Antibody Fv design against a HEPN domain-containing protein

The target is a HEPN domain-containing protein from Bacteroidota, possibly a single domain of it. The site considered here is largely helical, with some loop residues.

Target sequence: MDNYYNTSHRMYKSSKTLHSNQEYHNSCYLAGYVVECYAKIIIGLSYGLNSTDLKEFGHDLKKMRKEFQYIFSHSSFSSYMLDIPTDFSKISLGTTKWNPMNRYSDITNEWIEVNSNDYQNEMLFAMQKITQMKLDGHNLI

Starting Fv: VH: EVQLQQSGAELVRPGASVKLSCTASGFTITSIYIHWVKQRPEQGLEWIGRIYAGSGSIEYDPSFQGKATITADTSSNTAYLELSSLTSEDTAVYYCTRSSKDNPASLAYWGQGTSVTVSS VL: DIQMTQSPASLSASVGETVTITCRASGNVIRLLAWYQQKQGKSPQLLVYNANKLADGVPSRFSGSGSGTQYSLKINSLQPEDFGSYYCQHSIFSPPWTFGGGTKLEVK

This is the structural model for those sequences.
């Protein structure tokens, strides 16, 4: 069974370590999963879904972004919500957005320190909200 | 207290248009989607579409494309459903509705409905 | 687009009986399925959301179940106020949201 809370922490820690060791491709790749976990946690709490239900999103941040607009207007969790196009502009939007196929990417000028710095900042936004939800007593999936 | 107050019954001729209103109280229509639902006499419920006035997002069931136009006026806290080129098939009760803040996946609050009768 | 097939279309029953209404989706709706009751001349009222959760104020004789594409509403020990029409509806993420064709529950 998937656990998005535990996975977010593991991916965050590993992505930071890779970044610190100048492994920028893999650092960016893992940072995207932190944002995915964040999105799934919010959607799951808002709809009352479990981790098995959330498999229907796959790794599709674009699909999850569409749900955020609806959830934002209807959810008591709106104080934890970030604006995916704005707050995750490097990971979620643009021509070189994060997706699982990045693990096979041969575009070497994409996976450089500047891009990895941006990914580090964006996954930190997600982790701050995940941590806030946990500290506020929510049962995270 | 969340309430949706709909406009009064309409008696209209074929080929005309009608614009129905749904005025919200207890919340602002910029904070949540307003959905529209059709119910013909002795028939089931049909989802027409929805609007989120906060972003201007509007979505329709494909079968209502070209028939229905959903709009909103944030200054009056009112959503609208306009029906064009009316036929006898448009004779129905029309509801506006919204979800609860705690469960976006279900329609918890309903207006009283507006009866539209299209008669030749 | 996901279509909802609801059965039976009509049902006659006596007070005190137990009835079951079913709803089949043309695709997986992942328990994002609601049930509504509509009494004659009134607006629909939410009974069940997320397949099996009762809305506030709904008596415990109502219960919902199901997952994937198959869902049911069960009404134990029918009361006089339970007669009317019942509709299922999916709310899986992307519109359109669709309703089942309805079940008219009539007193025998």
């Amino acid at each position: 069974m998937d656990n998005y809370y535990n996975t977010s922490h593991r991916m965050y820690k590993s992505s930071k370590t890779l970044h610190s060791n100048q492994e920028y491709h893999n650092s960016c790749y893992l940072a995207g999963y932190v944002v995915e976990c964040y999105a799934k946690i919010i959607i799951g709490l808002s709809y009352g879904l479990n981790s098995t239900d959330l498999k229907e999103f796959g790794h599709d941040l674009k699909k999850m972004r569409k749900e955020f607009q609806y959830i934002f207007s209807h959810s008591s969790f709106s104080s934890y919500m970030l604006d995916i196009p704005t707050d995750f502009s490097k990971i979620s939007l643009g021509t070189t957005k994060w997706n699982p196929m990045n693990r096979y990417s041969d575009i070497t000028n994409e996976w450089i320190e500047v891009n990895s710095n941006d990914y580090q900042n964006e996954m930190l936004f997600a982790m701050q909200k995940i941590t806030q939800m946990k500290l506020d007593g929510h049962n995270l999936i | 207290e969340v309430q949706l107050q709909q406009s009064g019954a309409e008696l209209v001729r074929p080929g005309a248009s009608v614009k129905l209103s749904c005025t919200a109280s207890g919340f602002t229509i910029t904070s949540i989607y307003i959905h529209w639902v059709k119910q013909r006499p002795e028939q089931g419920l049909e989802w027409i579409g929805r609007i989120y006035a906060g972003s201007g997002s509007i979505e329709y069931d494909p079968s209502f494309q070209g028939k229905a136009t959903i709009t909103a006026d944030t200054s009056s806290n009112t959503a609208y459903l306009e029906l064009s080129s009316l036929t006898s098939e448009d004779t129905a009760v029309y509801y506006c509705t919204r979800s609860s803040k705690d469960n976006p996946a279900s329609l918890a609050y309903w207006g009283q409905g507006t009866s539209v009768t299209v008669s030749s | 687009d996901i279509q909802m097939t609801q059965s039976p279309a009509s049902l006659s029953a006596s007070v005190g009986e137990t009835v079951t209404i079913t709803c089949r989706a043309s695709g997986n709706v992942i328990r994002l399925l609601a049930w509504y009751q509509q009494k004659q001349g009134k607006s629909p009222q939410l009974l069940v959301y997320n397949a099996n959760k009762l809305a506030d104020g709904v008596p415990s004789r109502f219960s919902g179940s199901g997952s994937g594409t198959q869902y049911s509403l069960k009404i134990n020990s029918l009361q006089p106020e339970d007669f009317g029409s019942y509709y299922c509806q999916h709310s899986i993420f992307s519109p359109p949201w669709t309703f089942g064709g309805g079940t008219k529950l009539e007193v025998k």

Residues marked heavy or light belong to the Fv, and all others to the target. Numbering runs sequentially along each chain and follows no antibody scheme. All structures, and all judgments of whether a change helps or harms binding, are computed rather than measured. Each round modifies the baseline, meaning the best design so far, beginning with an Fv that has no reliably modelled position on the target.

Round 1. The main finding for light I30Y is that it weakens the predicted interaction. A branched aliphatic side chain in CDR-L1 becomes a larger aromatic one, but neither design docks convincingly, so contacts cannot explain the result. The change is dropped.

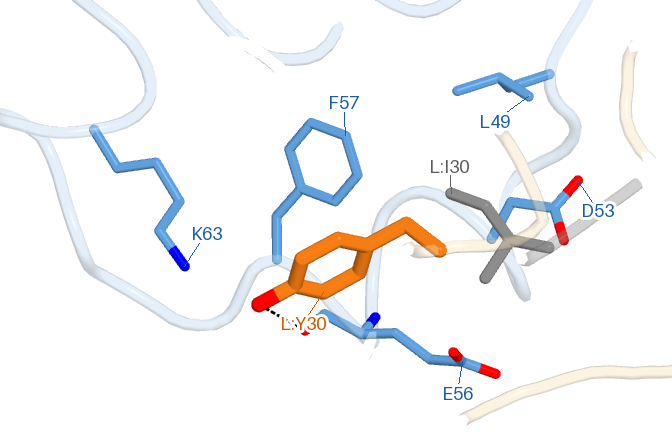
Light I30Y near Asp53, Glu56 and Phe57, with the old side chain gray, the new one orange and target residues blue. Dashes in these pictures mark polar contacts in a single prediction; the text goes by what most predictions agree on, which may be fewer bonds.

Round 2. A variant with heavy I32L, heavy D102M and light I30H is built from the baseline and is the weaker predicted binder. It reshapes a hydrophobic side chain in CDR-H1, removes a charge from CDR-H3 and adds a polar ring to CDR-L1. Placement remains uncertain, leaving no structural explanation, and the starting design stands.

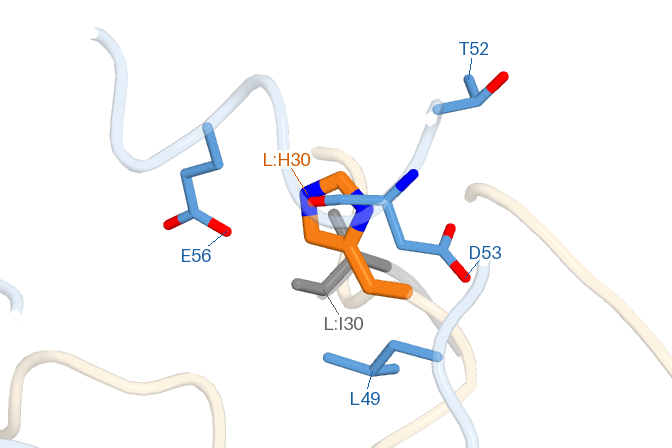
Light I30H with Leu49, Thr52, Asp53 and Glu56.

Round 3. Introduced together, heavy D102G, light I92L and light F93G improve the predicted affinity. The Fv now takes up a defined position. In CDR-L3, light Leu92 rests against Glu67, and the backbone of light Gly93 hydrogen-bonds to Tyr47 and Glu67. Heavy Gly102 only grazes His74. Shedding bulk may let the loops approach the target, although no single change can be credited. All three enter the baseline.

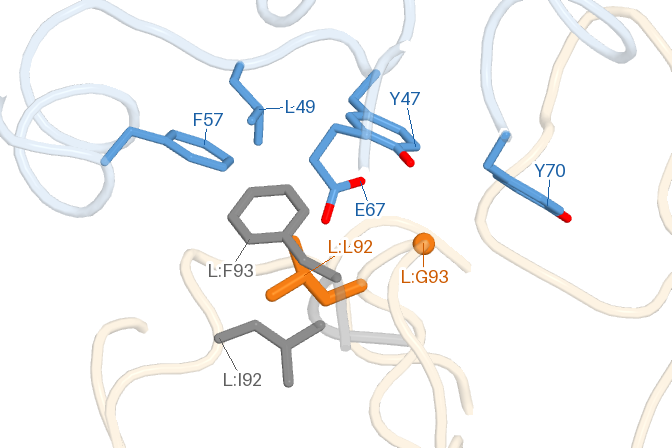
Light F93G and light I92L with Tyr47, Phe57, Glu67 and Tyr70.

Round 4. Heavy P104R is assessed as probably giving a far worse binder in the model. In CDR-H3, heavy Pro104 lies against Tyr47, Tyr70 and His74 and makes a backbone hydrogen bond to Tyr70. With arginine, the Fv can no longer be placed reliably. This particular baseline may depend on proline's compact, rigid ring, and the change is rejected.

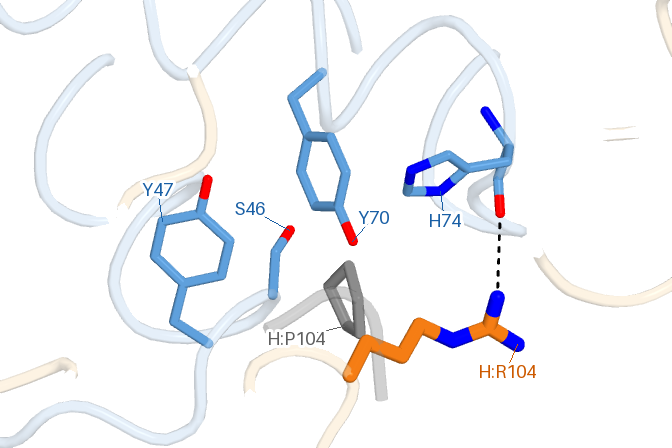
Heavy P104R with Ser46, Tyr47, Tyr70 and His74.

Round 5. Heavy I32D, heavy A105F and light I30L are together expected to weaken binding greatly. In the baseline, heavy Ile32 touches His74, heavy Ala105 in CDR-H3 touches Tyr47, and light Ile30 meets Asp53, Glu56 and Phe57. The variant has no settled orientation. A charge at a nonpolar contact or crowding near Tyr47 could be responsible, but the effects are not separated. None is kept.

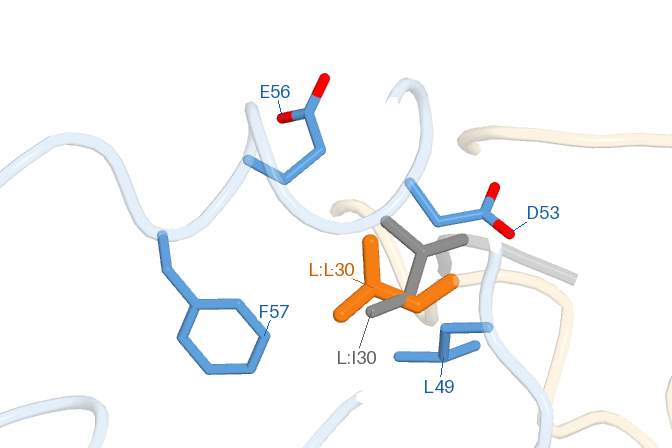
Light I30L with Leu49, Asp53, Glu56 and Phe57.

Round 6. Under evaluation are heavy S106Y, light I30R and light L92S, and the result is a much looser predicted binder than the baseline. Heavy Ser106 in CDR-H3 has no consistent target contact, whereas light Ile30 and light Leu92 provide packing around Phe57 and Glu67, respectively. Making both polar may explain why the variant fails to dock clearly, though the added tyrosine could also contribute. The baseline stands.

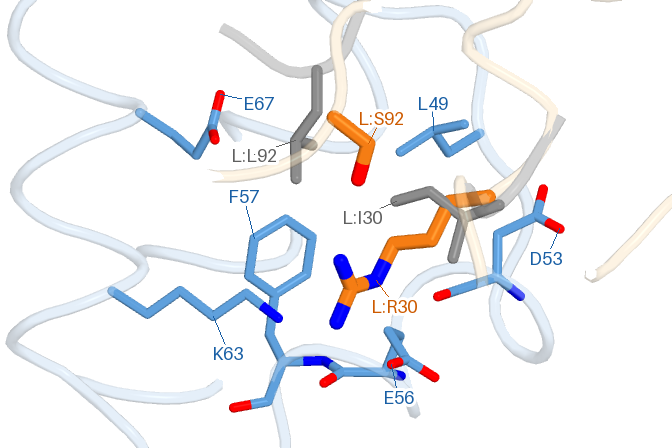
Light I30R and light L92S, laid onto the earlier design's pose, with Glu56, Phe57, Lys63 and Glu67.

Round 7. The main finding for heavy P104R, light I30Y and light S91G is that together they strengthen the predicted interaction. The Fv shifts on the target. Heavy Arg104 keeps proline's contact with Tyr47 and trades those with Tyr70 and His74 for a backbone-to-backbone hydrogen bond with Ser46. Light Tyr30 covers Glu56 and Phe57 and reaches Lys63 instead of Asp53, while light position 91 in CDR-L3 makes no lasting contact either way.

Elsewhere, His74 loses heavy Ile32 but gains hydrogen bonds with heavy Tyr33 and heavy Ser57. Heavy Tyr52 moves from Ser73 to His74, and light Asn28 loses its bond to Glu56. Two of these changes were unfavorable alone, so their value appears to depend on the surrounding sequence and pose. All three are carried forward.

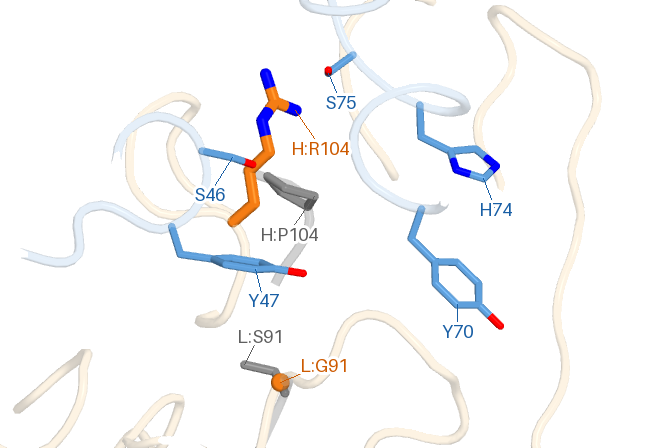
Heavy P104R and light S91G with Ser46, Tyr47, Tyr70 and His74.

Round 8. The light P95E variant, built from the new baseline, is the stronger predicted binder. This CDR-L3 position gives up its contact with Tyr70, and the glutamate merely brushes Lys63. The gains are next door: light Leu92 meets Glu67, the light Gly93 backbone hydrogen-bonds to Tyr47, and light Ser94 bonds to Lys63. Removing proline may free the loop to fit better. The change is kept.

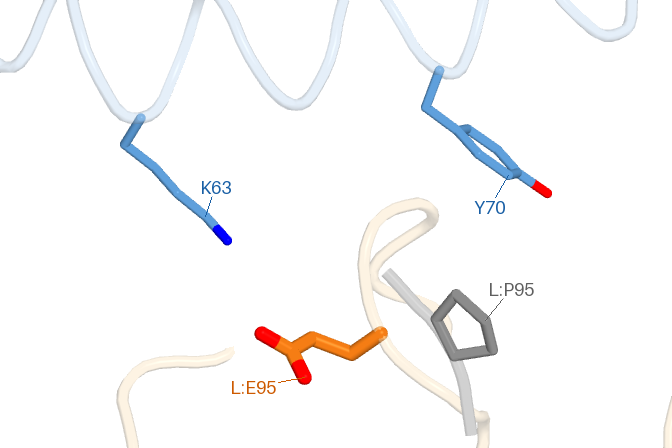
Light P95E with Lys63 and Tyr70.

Round 9. Introduced together, heavy R50E, heavy Y52R and light Y30N severely compromise the predicted affinity. In CDR-H2, heavy Glu50 replaces packing against Tyr70 with a hydrogen bond, and heavy Arg52 bonds to Ser76 where tyrosine lay against His74. Light Asn30 still touches Phe57 and bonds to Lys63 and the Glu56 backbone. Heavy Arg104 gains contact with Tyr70, but heavy Tyr33 loses it, and light Ser94 releases Lys63. The new polar contacts apparently do not repay the lost packing, and the set is discarded.

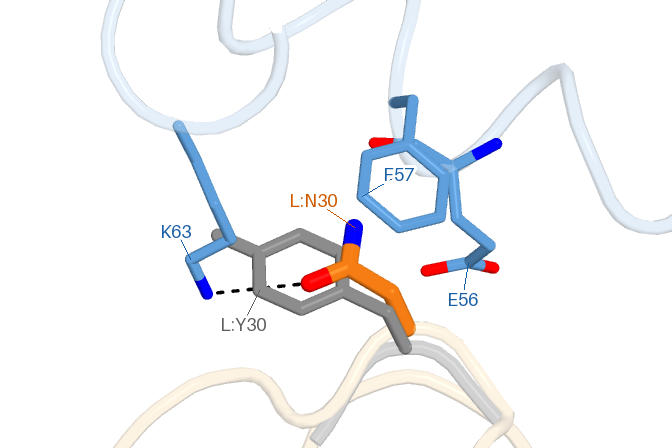
Light Y30N with Glu56, Phe57 and Lys63.

Round 10. Light S94I probably makes a far worse binder, according to the prediction. Light Ser94 hydrogen-bonds to Lys63 and Glu67 through its hydroxyl, and to Glu67 through its backbone. Isoleucine loses these bonds and leans on Gln69 instead, while light Leu92 parts from Glu67. This charged patch seems to suit a small polar side chain, and serine stays.

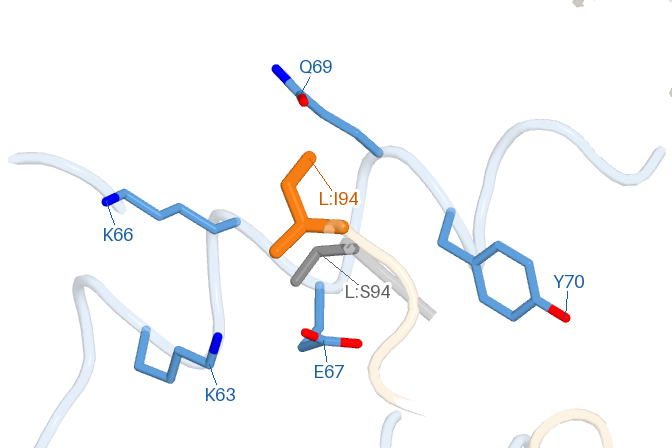
Light S94I with Lys63, Lys66, Glu67 and Gln69.

Round 11. Light Y30I, a return to the starting residue, is expected to weaken binding. Isoleucine retains Glu56 and Phe57 but no longer reaches Lys63. Also lost are the contacts of light Gly68 with Glu56, light Leu92 with Glu67 and light Ser94 with Lys63. In this pose, unlike in round 1, the longer aromatic side chain appears to steady the surrounding interface. Tyrosine is retained.

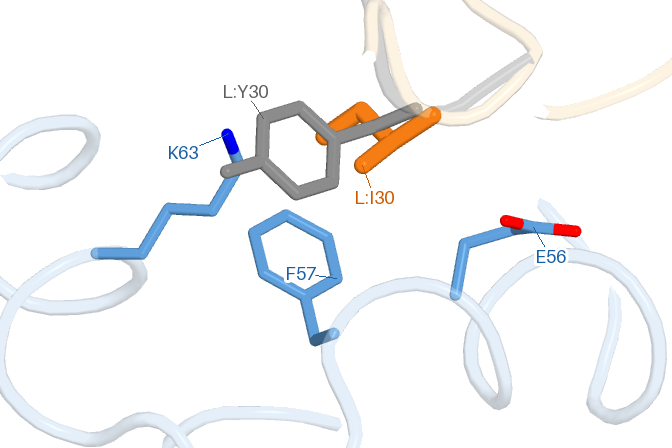
Light Y30I with Glu56, Phe57 and Lys63.

Round 12. Under evaluation is heavy Y33E, and the result is a tighter predicted binder than the baseline. Like tyrosine, the CDR-H1 glutamate lies against Tyr70 and His74, but its hydrogen bond goes to Tyr70 rather than His74. In CDR-H2, heavy Ser55 and heavy Ser57 gain bonds to the Ser73 backbone, and heavy Glu59 bonds to His74. The slimmer side chain may let that loop settle closer. The change joins the baseline.

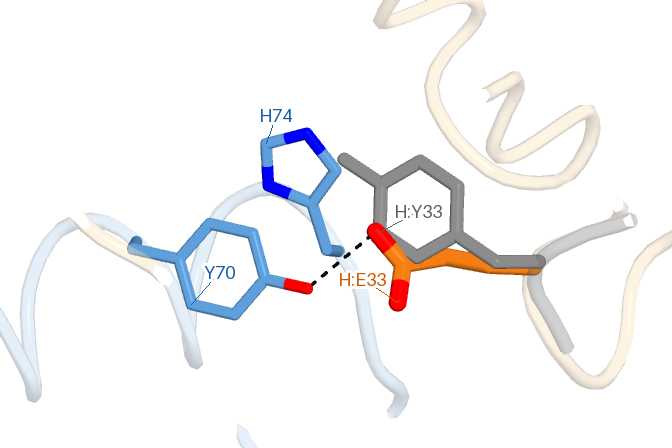
Heavy Y33E with Tyr70 and His74.

Round 13. The main finding for heavy Y52R is that it weakens the predicted interaction. Tyrosine sits against His74 and Ser75, whereas arginine runs along Tyr70, Ser73 and His74 and hydrogen-bonds to Ser73. Heavy Arg50 gains a bond to Tyr70, but heavy Ser57 and heavy Arg104 lose theirs to the backbones of Ser73 and His74, respectively. The flat ring may better support these neighboring bonds, and it stays.

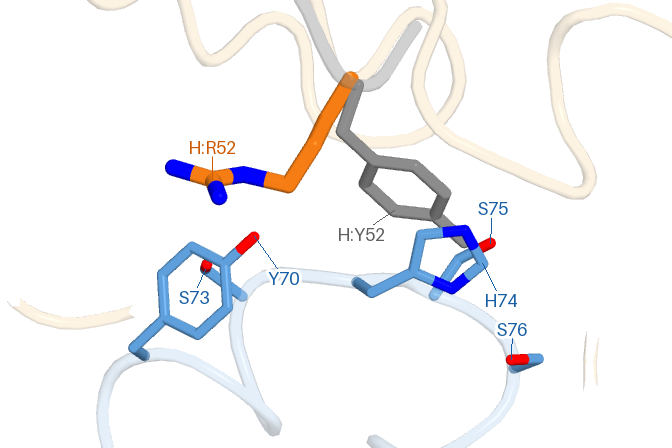
Heavy Y52R with Tyr70, Ser73, His74 and Ser75.

Round 14. The heavy R50Y variant, built from the same baseline, is the weaker predicted binder. Arginine lies against Tyr70, while tyrosine instead contacts and hydrogen-bonds to His74. Heavy Glu59 loses its hold on His74, and heavy Ser57 its bond to Ser73. The new ring seems to compete for a partner that is already engaged, and the change is dropped.

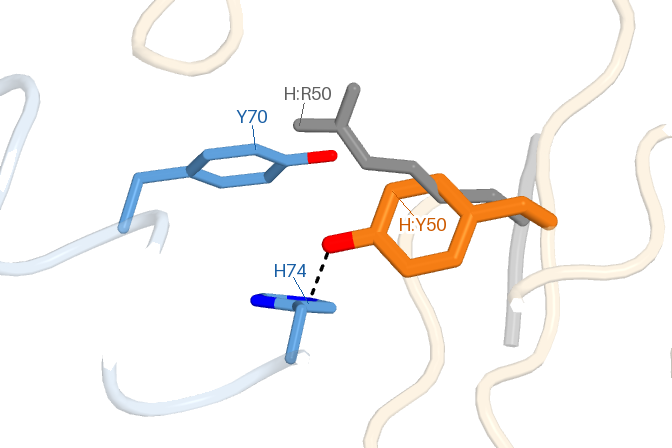
Heavy R50Y with Tyr70 and His74.

Round 15. Introduced together, light N28T, light Y30V and light L92Y compromise the predicted affinity. Light position 28 in CDR-L1 remains at the fringe of the interface. Light Tyr92 adds Phe57 to leucine's contacts with Lys63 and Glu67, but light Val30 falls short of Lys63. Hydrogen bonds from light Ser94 to Lys63 and heavy Arg104 to Ser46 disappear. The resemblance to round 11 suggests, without proving, that shortening light residue 30 contributes. None is adopted.

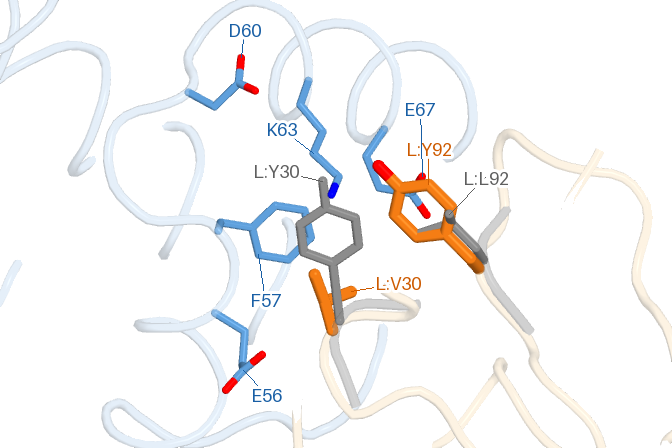
Light Y30V and light L92Y with Glu56, Phe57, Lys63 and Glu67.

Round 16. Heavy S55N, light L92E and light S94A are assessed as probably giving a far worse binder in the model. Heavy Asn55 preserves the bond to the Ser73 backbone, although heavy Ser57 loses its own. Light Glu92 exchanges leucine's packing for a salt bridge with Lys63, but brings negative charge close to Glu67. Light Ala94 keeps the Lys66 contact and the backbone bond to Glu67 while losing the hydroxyl's bonds. Repulsion and the missing hydroxyl are both plausible causes, and the baseline is unchanged.

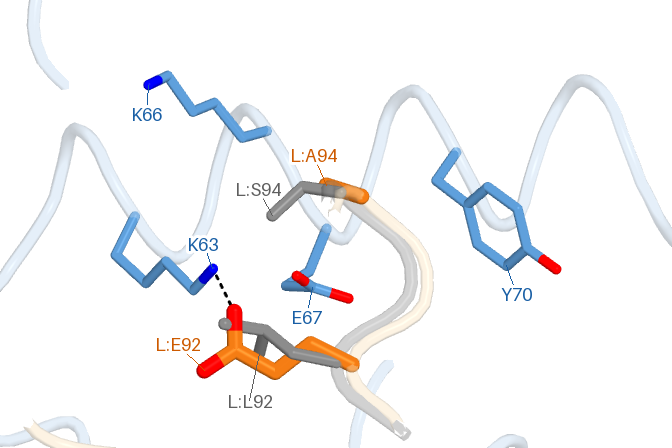
Light S94A and light L92E with Lys63, Lys66 and Glu67.

The best design is that of round 12, which has a confidently modelled interface and is predicted to bind far better than the start. It carries heavy Y33E, D102G and P104R, and light I30Y, S91G, I92L, F93G and P95E.

Final Fv: VH: EVQLQQSGAELVRPGASVKLSCTASGFTITSIEIHWVKQRPEQGLEWIGRIYAGSGSIEYDPSFQGKATITADTSSNTAYLELSSLTSEDTAVYYCTRSSKGNRASLAYWGQGTSVTVSS VL: DIQMTQSPASLSASVGETVTITCRASGNVYRLLAWYQQKQGKSPQLLVYNANKLADGVPSRFSGSGSGTQYSLKINSLQPEDFGSYYCQHGLGSEPWTFGGGTKLEVK

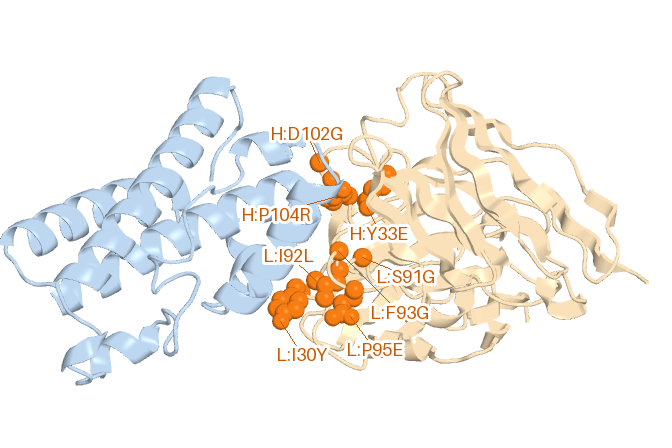
The whole final complex, with the target pale blue, the binder pale orange and side chains that differ from the start as orange spheres.

The predictions favor a binder that engages three neighboring patches. Around Tyr70 and His74, they favor heavy Glu33 for hydrogen bonding, heavy Arg50 and aromatic heavy Tyr52 for packing, and polar support from heavy Ser55, Ser57 and Glu59. From Ser46 to Leu49, the modelled interface uses backbone bonds from heavy Gly102, heavy Arg104 and light Gly93, hydrogen bonds from light Asn50, and nonpolar contacts from heavy Ala105 and light Leu32. Across the charged surface from Asp53 to Glu67, the preference is for aromatic light Tyr30, aliphatic light Leu92 and the small hydroxyl of light Ser94, with glutamate rather than proline at light position 95. Light Arg31 and light Lys53 add salt bridges to the target's Asp53.

In this pose, the predictions disfavor shortening light Tyr30, removing the hydroxyl of light Ser94, placing tyrosine at heavy position 50 or arginine at heavy position 52 and, less certainly, putting an acid at light position 92 beside Glu67. They tend to reward changes that preserve or extend the contacts of neighboring residues, and a change that fares poorly in one baseline can belong to a better design in another.